Researcher: The target is a general stress protein FMN-binding split barrel domain-containing protein from Bacteroidota.

Target sequence: MGQAQSPHKDLNGQEAIETIKKLTEKAGVCFFVTNIGKNAHSIPMSLQEVDEEGTLWFISSSESTHNENLAKDNTAQLYFLNNSSYEYVFIQGKAEVSKDRALIEKYYSHFADAWFDGKDDPRITVIGVKPDDGYYYETKDNKVFAMAKMVFAAVTGAKTEDGGVEGGLNV

Starting minibinder: SEYEREARRRLIGMLENADPNKSPIEVAAEIIREIIRRGYSYFIALRIFLEYRDHPNPWRRLIVNIIIVVLEMLISQ

Structure prediction before any mutation:
């Protein structure tokens, strides 16, 4: 996937599993994107584990839009955007939604009590995402950030730190 | 998807056909404006440019890296 002009690291190998686990668990939360295409649905979701086979595990609800979307198209795209370390991980894979009791008992934690009536709540689902492709990105180059801020300001119309008194500065 | 293939063709075409006398900021802004004008998903665009993060041409590589960070800023606002 994406072969011609873009060299990238294959995240489905054994080396990739350890890298995925390290970076995604460090980020802890991702934008979980379903219904891939023009009308994609995105929601924040907390990563429970990356297992030894590289599957990424999540707790969710059968009443959620993303569970409904995955029933129609099981492709999921995960964006782990760690703003503290400027590490971004993209993963695409196939999601399996399950109500398997062993999986629910394994991944249900006290944090889920905010959303569910205990581990026997009939709405609980577990989602396992098996990666097909992915890569990571990091930059510590201050020039890139400075240029990105300038572009962001130019395309959103946001004022610069100098108050933006010079209309038509460039762009 | 057909949507993603169309977006990739257009956005990467802009990158590859960019005037080398323009600054990286100018080219990045043009591409971001096209993403906004077309209503492309910022997640789809981010995925596309992440594939080119190690572009062999240094000038295009800088443009791609700028775009990646701008897209993250747009997603996170």
């Amino acid at each position: 996937m994406g072969q011609a002009q873009s060299p990238h690291k294959d995240l489905n190998g054994q080396e990739a599993i350890e890298t995925i686990k390290k970076l995604t668990e460090k980020a802890g939360v991702c934008f979980f994107v379903t219904n891939i295409g023009k009308n994609a649905h995105s929601i924040p979701m907390s990563l429970q584990e990356v297992d030894e086979e590289g599957t990424l595990w999540f707790i969710s609800s059968s009443e959620s839009t993303h569970n409904e979307n995955l029933a129609k198209d099981n492709t999921a795209q995960l964006y782990f955007l760690n703003n503290s370390s400027y590490e971004y991980v993209f993963i695409q894979g196939k999601a399996e939604v399950s109500k398997d009791r062993a999986l629910i008992e394994k991944y249900y934690s006290h944090f889920a009590d905010a959303w569910f009536d205990g581990k026997d709540d009939p709405r609980i689902t577990v989602i396992g995402v098996k990666p097909d492709d992915g890569y990571y990105y990091e930059t510590k180059d201050n020039k890139v950030f400075a240029m990105a801020k300038m572009v962001f300001a130019a395309v959103t119309g946001a004022k610069t730190e100098d108050g933006g008194v010079e209309g038509g500065l460039n762009v | 998807s057909e949507y993603e293939r169309e977006a990739r063709r257009r956005l990467i075409g802009m990158l590859e056909n960019a005037d080398p006398n323009k600054s990286p900021i100018e080219v990045a802004a043009e591409i971001i404006r096209e993403i906004i004008r077309r209503g492309y998903s910022y997640f789809i665009a981010l995925r596309i440019f992440l594939e080119y993060r190690d572009h062999p041409n240094p000038w295009r590589r800088l443009i791609v890296n700028i775009i990646i960070v701008v897209l993250e800023m747009l997603i996170s606002q």

Modeller: All structures and changes in binding here are computed, and none is confirmed by measurement.

Researcher: The first round is I32L+R47P+Y52I. Binder I32 rests on target V155, R47 lies against target Y79 and F90, and Y52 grazes target S6. What happens?

Modeller: Predicted affinity holds level, so the starting design remains the baseline. L32 only brushes the target, P47 keeps F90 but loses Y79, and I52 makes no lasting contact. Binder L50 picks up target F90, which may offset the losses.

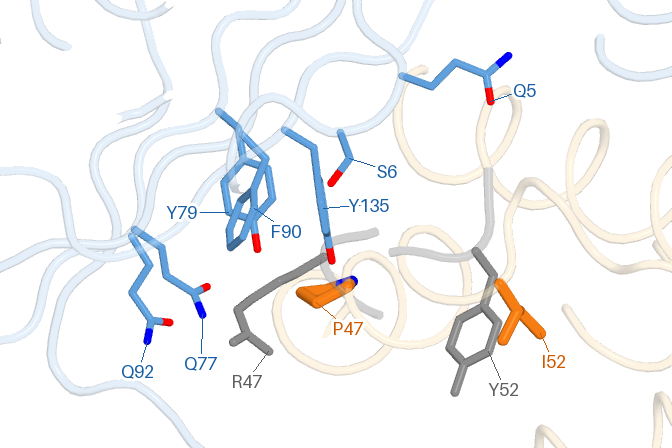
R47P and Y52I near target S6, Y79 and F90, with old side chains gray, new ones orange and target residues blue. In every panel, a dashed line is a polar contact in that particular model; the text goes by what most predictions agree on, which may be fewer bonds.

Researcher: What about R33Q+I36Q+E51M? R33 touches target V171 and I36 target V155, while E51 meets target Y135 and makes a backbone hydrogen bond to S6.

Modeller: The set is computed to be neutral and is not kept. Q33 takes over target V155, Q36 moves to K159, and M51 hardly reaches Y135. The original contacts seem replaceable.

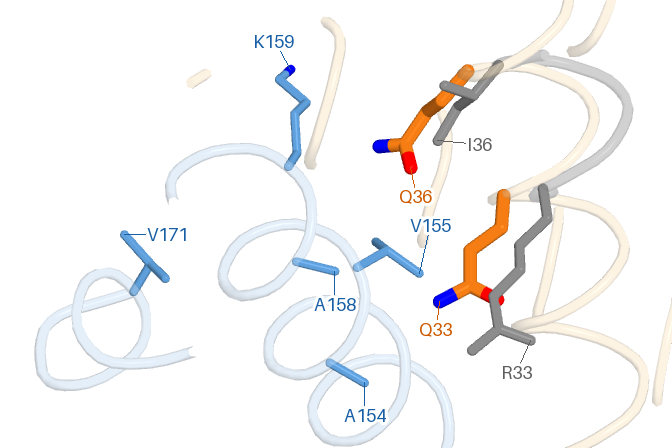
R33Q and I36Q beside target V155, K159 and V171.

Researcher: And R33K+D54N+S76E? R33 touches target V171, while D54 and S76 only skim target P7 and N83, respectively.

Modeller: Again predicted affinity is steady, and the baseline stays. K33 shifts to target V155, and N54 and E76 make only glancing contacts, so probably little is gained or lost.

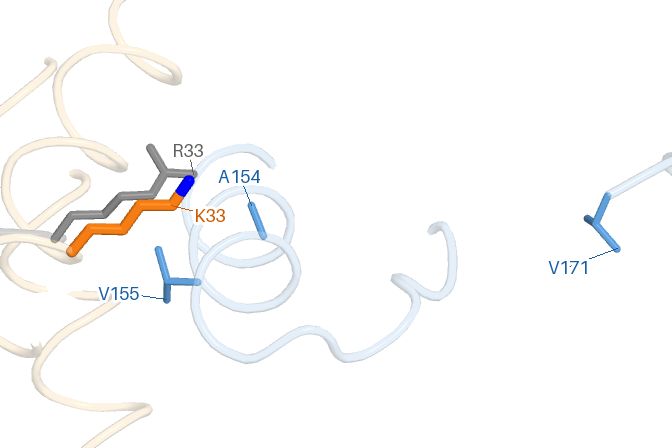
R33K with target A154, V155 and V171.

Researcher: Next is L46Y+L50V+N65W+Q77V. Binder L46 lies on target Y79, L50 on Y137 and Q77 on F152. N65 hydrogen-bonds to target Y137 and touches V144.

Modeller: Predicted affinity falls sharply, and the edits are dropped. No reliable bound arrangement emerges, so contacts cannot explain it. Tyrosine and tryptophan may crowd positions that held smaller residues.

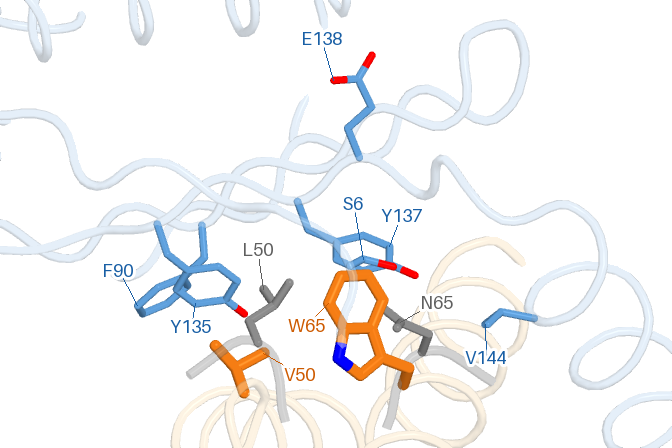
N65W and L50V near target Y135, Y137 and V144.

Researcher: How does A29V+I44T+E51Q+S76Q fare? A29 grazes target V151, V155 and V171, I44 target Q77 and Y79, and S76 target N83. E51 has its contacts with target S6 and Y135.

Modeller: It outperforms the start in silico and becomes the baseline. V29 settles on target V151, Q51 hydrogen-bonds to Y135, and Q76 lies on F31 while bonding to the backbone of L81. T44 has no stable contact. Added nonpolar surface and well-placed amides plausibly help, though no edit can be credited alone.

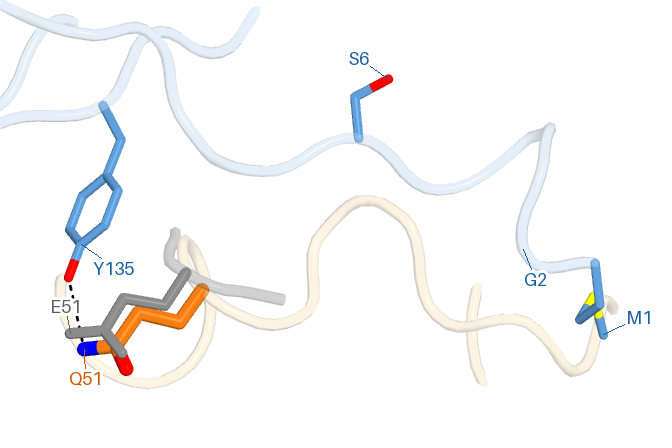
E51Q with target S6 and Y135.

Researcher: Then comes D54E+V69A+E72S+L74G. D54 has no regular partner. V69 sits against target F145 and A148, L74 against F152, and E72 against L81 and Y88, hydrogen-bonding to the latter.

Modeller: This is computed to be unfavorable and is discarded. A69 and G74 barely reach the target, S72 touches Y88 and bonds to N83, and E54 stays free. Trimming two hydrophobic side chains likely loosens the binder's fourth helix against the target, and glycine may also destabilize that helix.

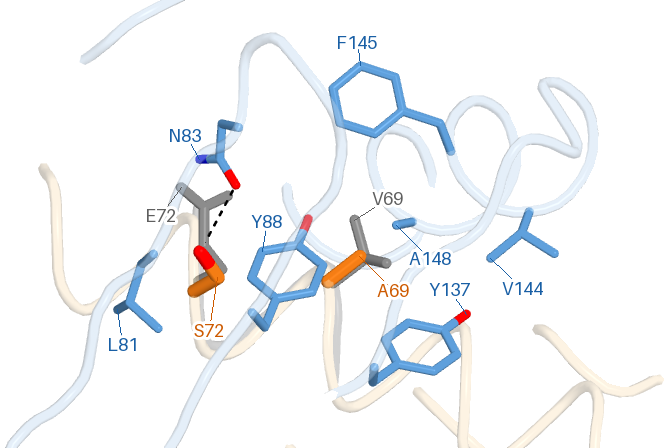
E72S and V69A among target N83, Y88, F145 and A148.

Researcher: What of I32V+L50V+I68T? I32 touches target V155, L50 target Y135 and Y137, and I68 target Y88 and Y137.

Modeller: Predicted affinity falls, leaving the baseline in place. V32 keeps V155, but V50 trades both its tyrosines for Y88, and T68 only skims Y137. Binder N65 also stops leaning on Y137. These target rings probably need the reach and nonpolar surface of leucine and isoleucine.

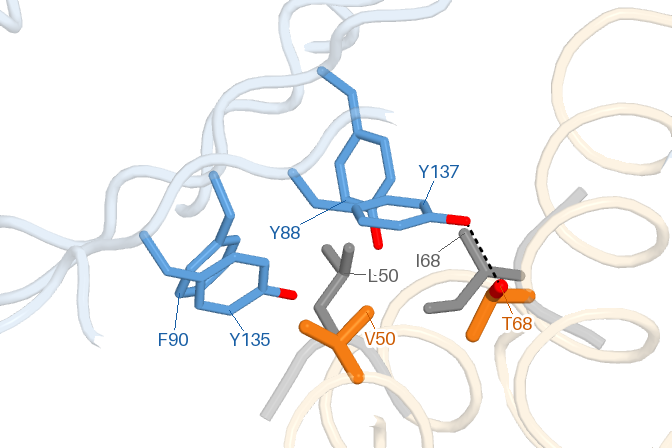
L50V and I68T facing target Y88, Y135 and Y137.

Researcher: Consider Y3N+A28W+R53V+L74Y. Y3 touches target G37 and K38, A28 target V151, and L74 target F152. R53 lies along target Y137 and hydrogen-bonds to the Y136 backbone.

Modeller: It underperforms badly in silico and is set aside. With no dependable placement of the binder, the cause is uncertain. Tryptophan may not fit where alanine meets the target's helix.

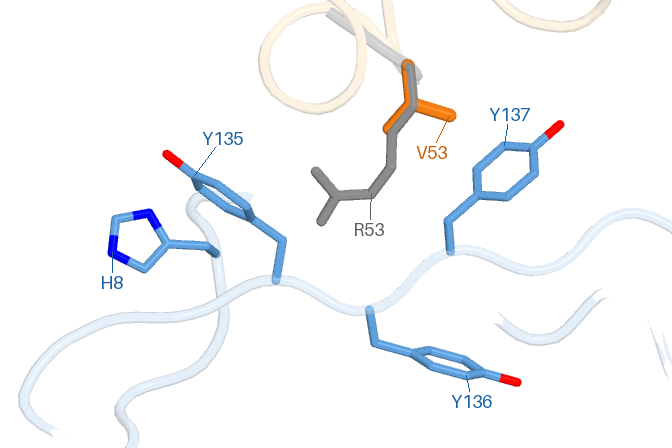
R53V, laid onto the earlier design's pose, near target Y136 and Y137.

Researcher: And R47V+D54N+P56Y? R47 rests on target Y79 and F90, D54 is unengaged, and P56 brushes target Q5.

Modeller: The combination is computed to be unfavorable, so it goes no further. V47 keeps only Y79, N54 reaches Q5, and Y56 finds no partner. Binder F43 and Q51 lose their hydrogen bonds to target Y79 and Y135. The third helix may sit less well, though arginine at 47 seemed dispensable earlier.

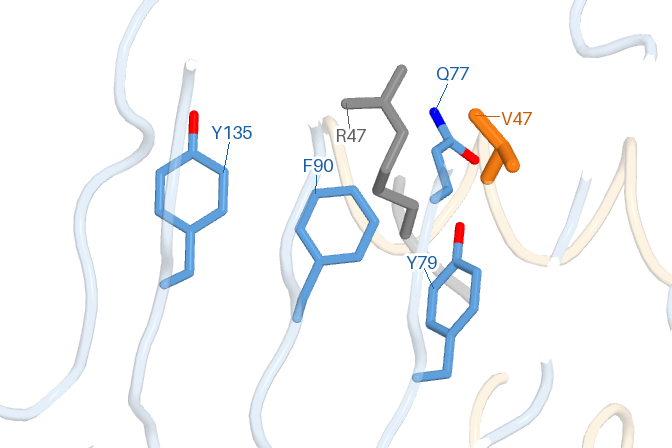
R47V with target Y79 and F90.

Researcher: Now L46V+R47W+R53Y. L46 touches target Y79 and L81, R47 target Y79 and F90, and R53 target Y136 and Y137.

Modeller: Predicted affinity is essentially unchanged, as is the baseline. W47 spreads over target F90, I91, Q92, D133 and Y135, V46 moves to F90, and Y53 turns to P7. The broad tryptophan contact may merely compensate for lost ones, including the hydrogen bonds from binder residues 51 and 53.

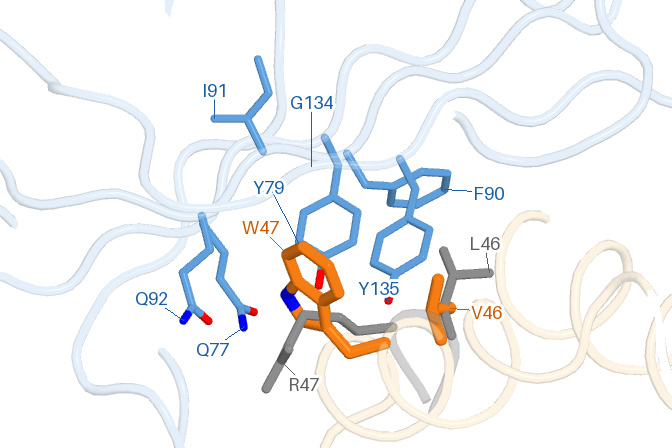
R47W and L46V beside target Y79, F90, Q92 and Y135.

Researcher: What does I32F+L62W+I66Y do? I32 meets target V155, L62 target M147, and I66 target M147, A148 and V151.

Modeller: Predicted affinity drops steeply, and none is kept. The complex cannot be modelled with confidence, but three larger aromatics facing one target helix could well overfill the space.

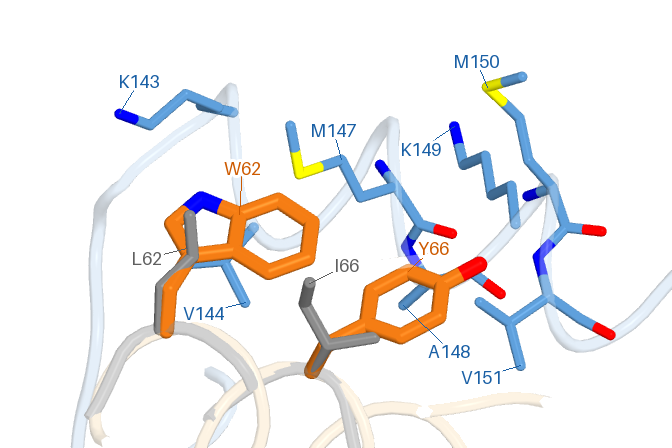
L62W and I66Y, laid onto the earlier design's pose, by target M147, A148 and V151.

Researcher: How about I25E+I32V+E72A? I25 lies on target M147, M150 and V151, and I32 on V155. E72 touches target L81 and hydrogen-bonds to Y88.

Modeller: Predicted affinity rises, making this the baseline. E25 keeps M147 and V151, and V32 keeps V155. A72 touches Y88 and makes a backbone hydrogen bond to N83, while binder V69 gains target Y86. Removing a charge beside L81 and Y88 may help, but the edits are not separated, and both I32V and a small residue at 72 also appeared in losing sets.

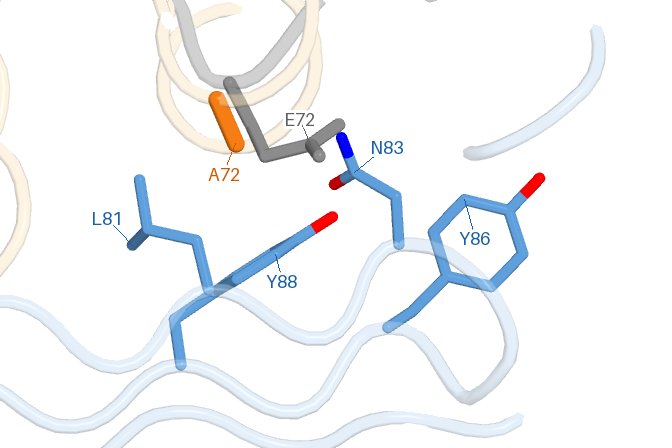
E72A among target L81, N83, Y86 and Y88.

Researcher: Take L50W+L62I+V69W+M73V. L50 touches target Y135 and Y137, L62 target K143 and M147, V69 target Y86 and A148, and M73 target K149 and F152.

Modeller: The set is computed to be strongly unfavorable and is rejected. Both tryptophans touch more of the target, while I62 keeps only M147 and V73 only F152. The binder shifts, losing the hydrogen bonds from R47 to target Y79 and from A72 to target N83. The added bulk probably pushes it out of position.

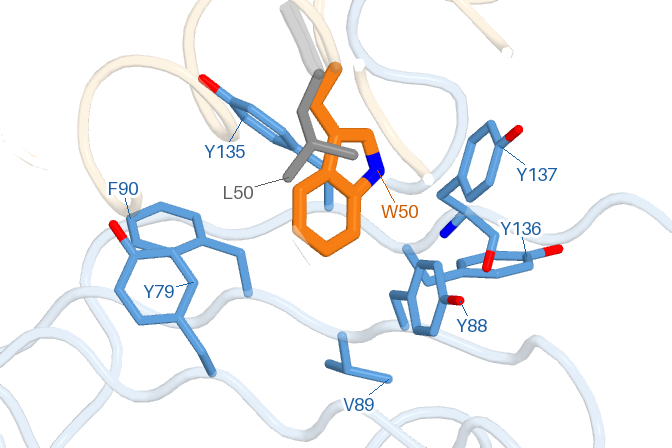
L50W against target Y88, F90, Y135 and Y137.

Researcher: And F43P+R53M+A72M? F43 nestles among target F31, V33, S42 and Y79. R53 contacts target Y136 and Y137, and A72 target N83 and Y88.

Modeller: It underperforms by a wide margin in silico, so the baseline stands. P43 retains V33 and Y79 but loses F31 and S42. M53 touches S6 and Y137, M72 touches L81 and Y88, and neither keeps its hydrogen bond. Losing the phenylalanine ring from its largely hydrophobic site is one plausible cause.

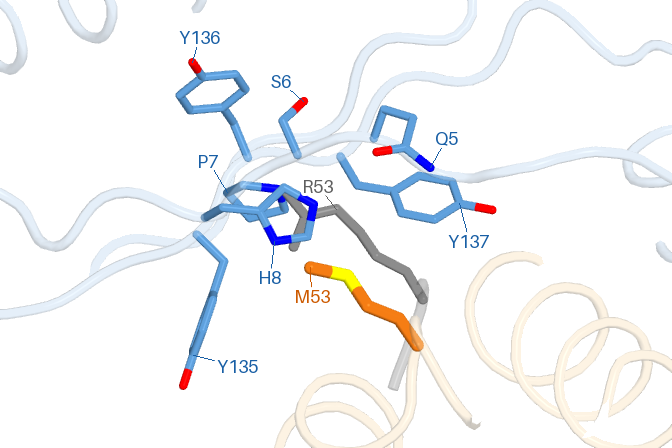
R53M near target S6, Y136 and Y137.

Researcher: What about V29A+Y42F+Y52F+L62F? V29 touches target V151, and L62 target K143 and M147. Neither tyrosine has a consistent target contact.

Modeller: Predicted affinity stays about the same, and the edits are not adopted. F62 adds target V144, A29 only grazes V151 and V155, and F42 and F52 remain unengaged. Binder R53 gains a salt bridge to target D10, while E25 loses its contacts. Gains and losses may cancel.

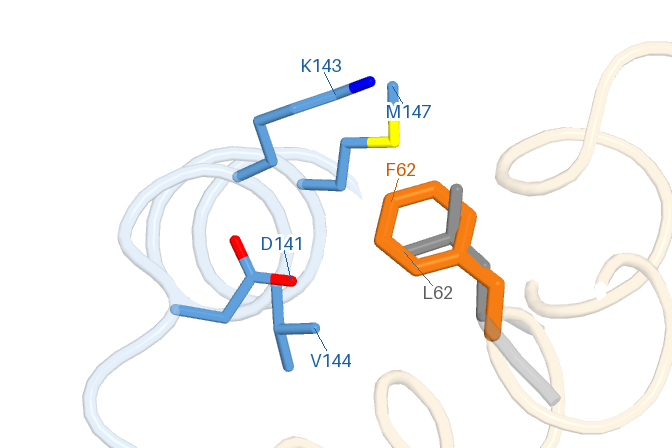
L62F with target K143, V144 and M147.

Researcher: Next, E25P+G39E+Y40Q+I68E. E25 touches target M147 and V151, and I68 target Y88 and Y137. G39 and Y40 sit in a binder loop without steady target contact.

Modeller: These are computed to be heavily unfavorable and are left behind. P25 loses V151, E68 loses Y88, and the loop residues still find no partner. A charge between the tyrosines is probably costly, and the loop edits could disturb the binder's fold.

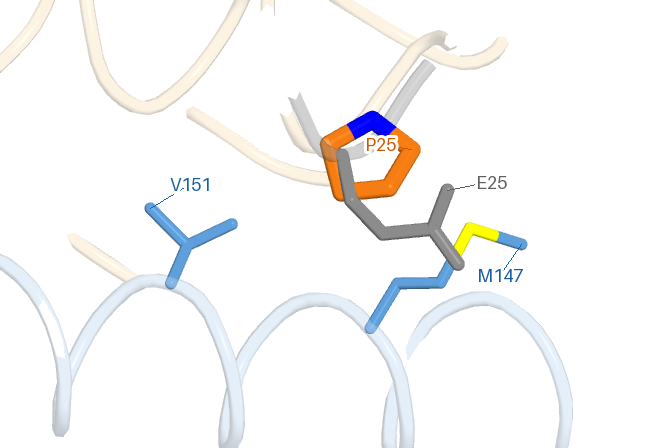
E25P beside target M147 and V151.

Researcher: And E25W+V29D+R53W? E25 meets target M147 and V151, V29 also meets V151, and R53 contacts target Y136 and Y137.

Modeller: Predicted affinity falls a long way, and the baseline is retained. No trustworthy complex is available to show why. Aspartate would be a poor match for nonpolar V151, and either tryptophan might be too large.

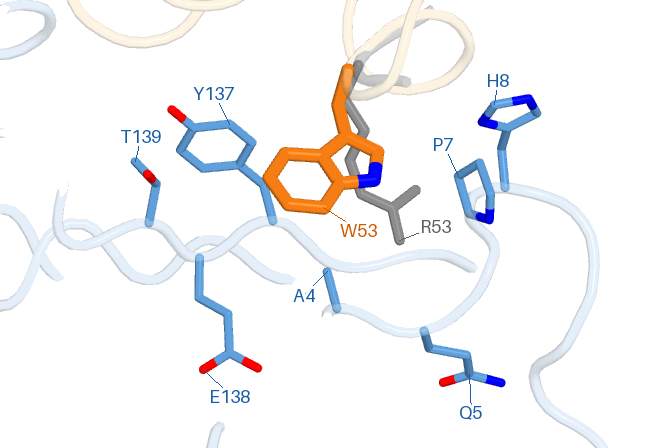
R53W, laid onto the earlier design's pose, near target P7, H8 and Y137.

Researcher: Which design comes out best?

Modeller: The one combining A29V+I44T+E51Q+S76Q with I25E+I32V+E72A. It far outperforms the start in silico, and its interface is confidently modelled.

Final sequence: SEYEREARRRLIGMLENADPNKSPEEVAVEIVREIIRRGYSYFTALRIFLQYRDHPNPWRRLIVNIIIVVLAMLIQQ

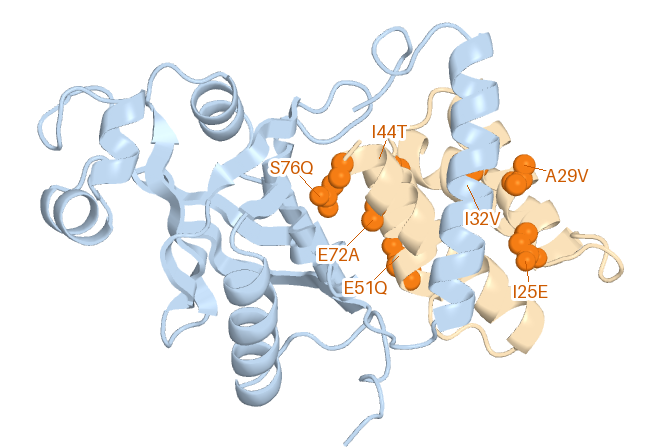
The final complex, with the target pale blue, the binder pale orange and side chains that differ from the start as orange spheres.

Researcher: What does this target want from a binder?

Modeller: The predictions favor closely fitted hydrophobic side chains on two surfaces, though every inference comes from grouped edits. Against the target's helix from K143 to V155, they favor small or medium nonpolar residues at binder positions 28, 29, 32, 66, 69, 70, 73 and 74, with leucine or phenylalanine at 62.

On the target's strands, they favor binder F43 by target F31 and Y79, I75 by F31 and L81, and L50 and I68 against the tyrosines around Y137. Alanine suits binder position 72. Polar groups do well where they find hydrogen-bond partners, as binder R53 and Q76 do on the target's backbone. Binder positions 33 and 36 appear tolerant.

They disfavor shrinking binder residues 50, 69 or 74, putting polar groups at 68 or a charge at 29, and crowding 28, 50, 65, 66 or 69 with large aromatics. Touching more of the target is computed to be no advantage when it costs the existing fit.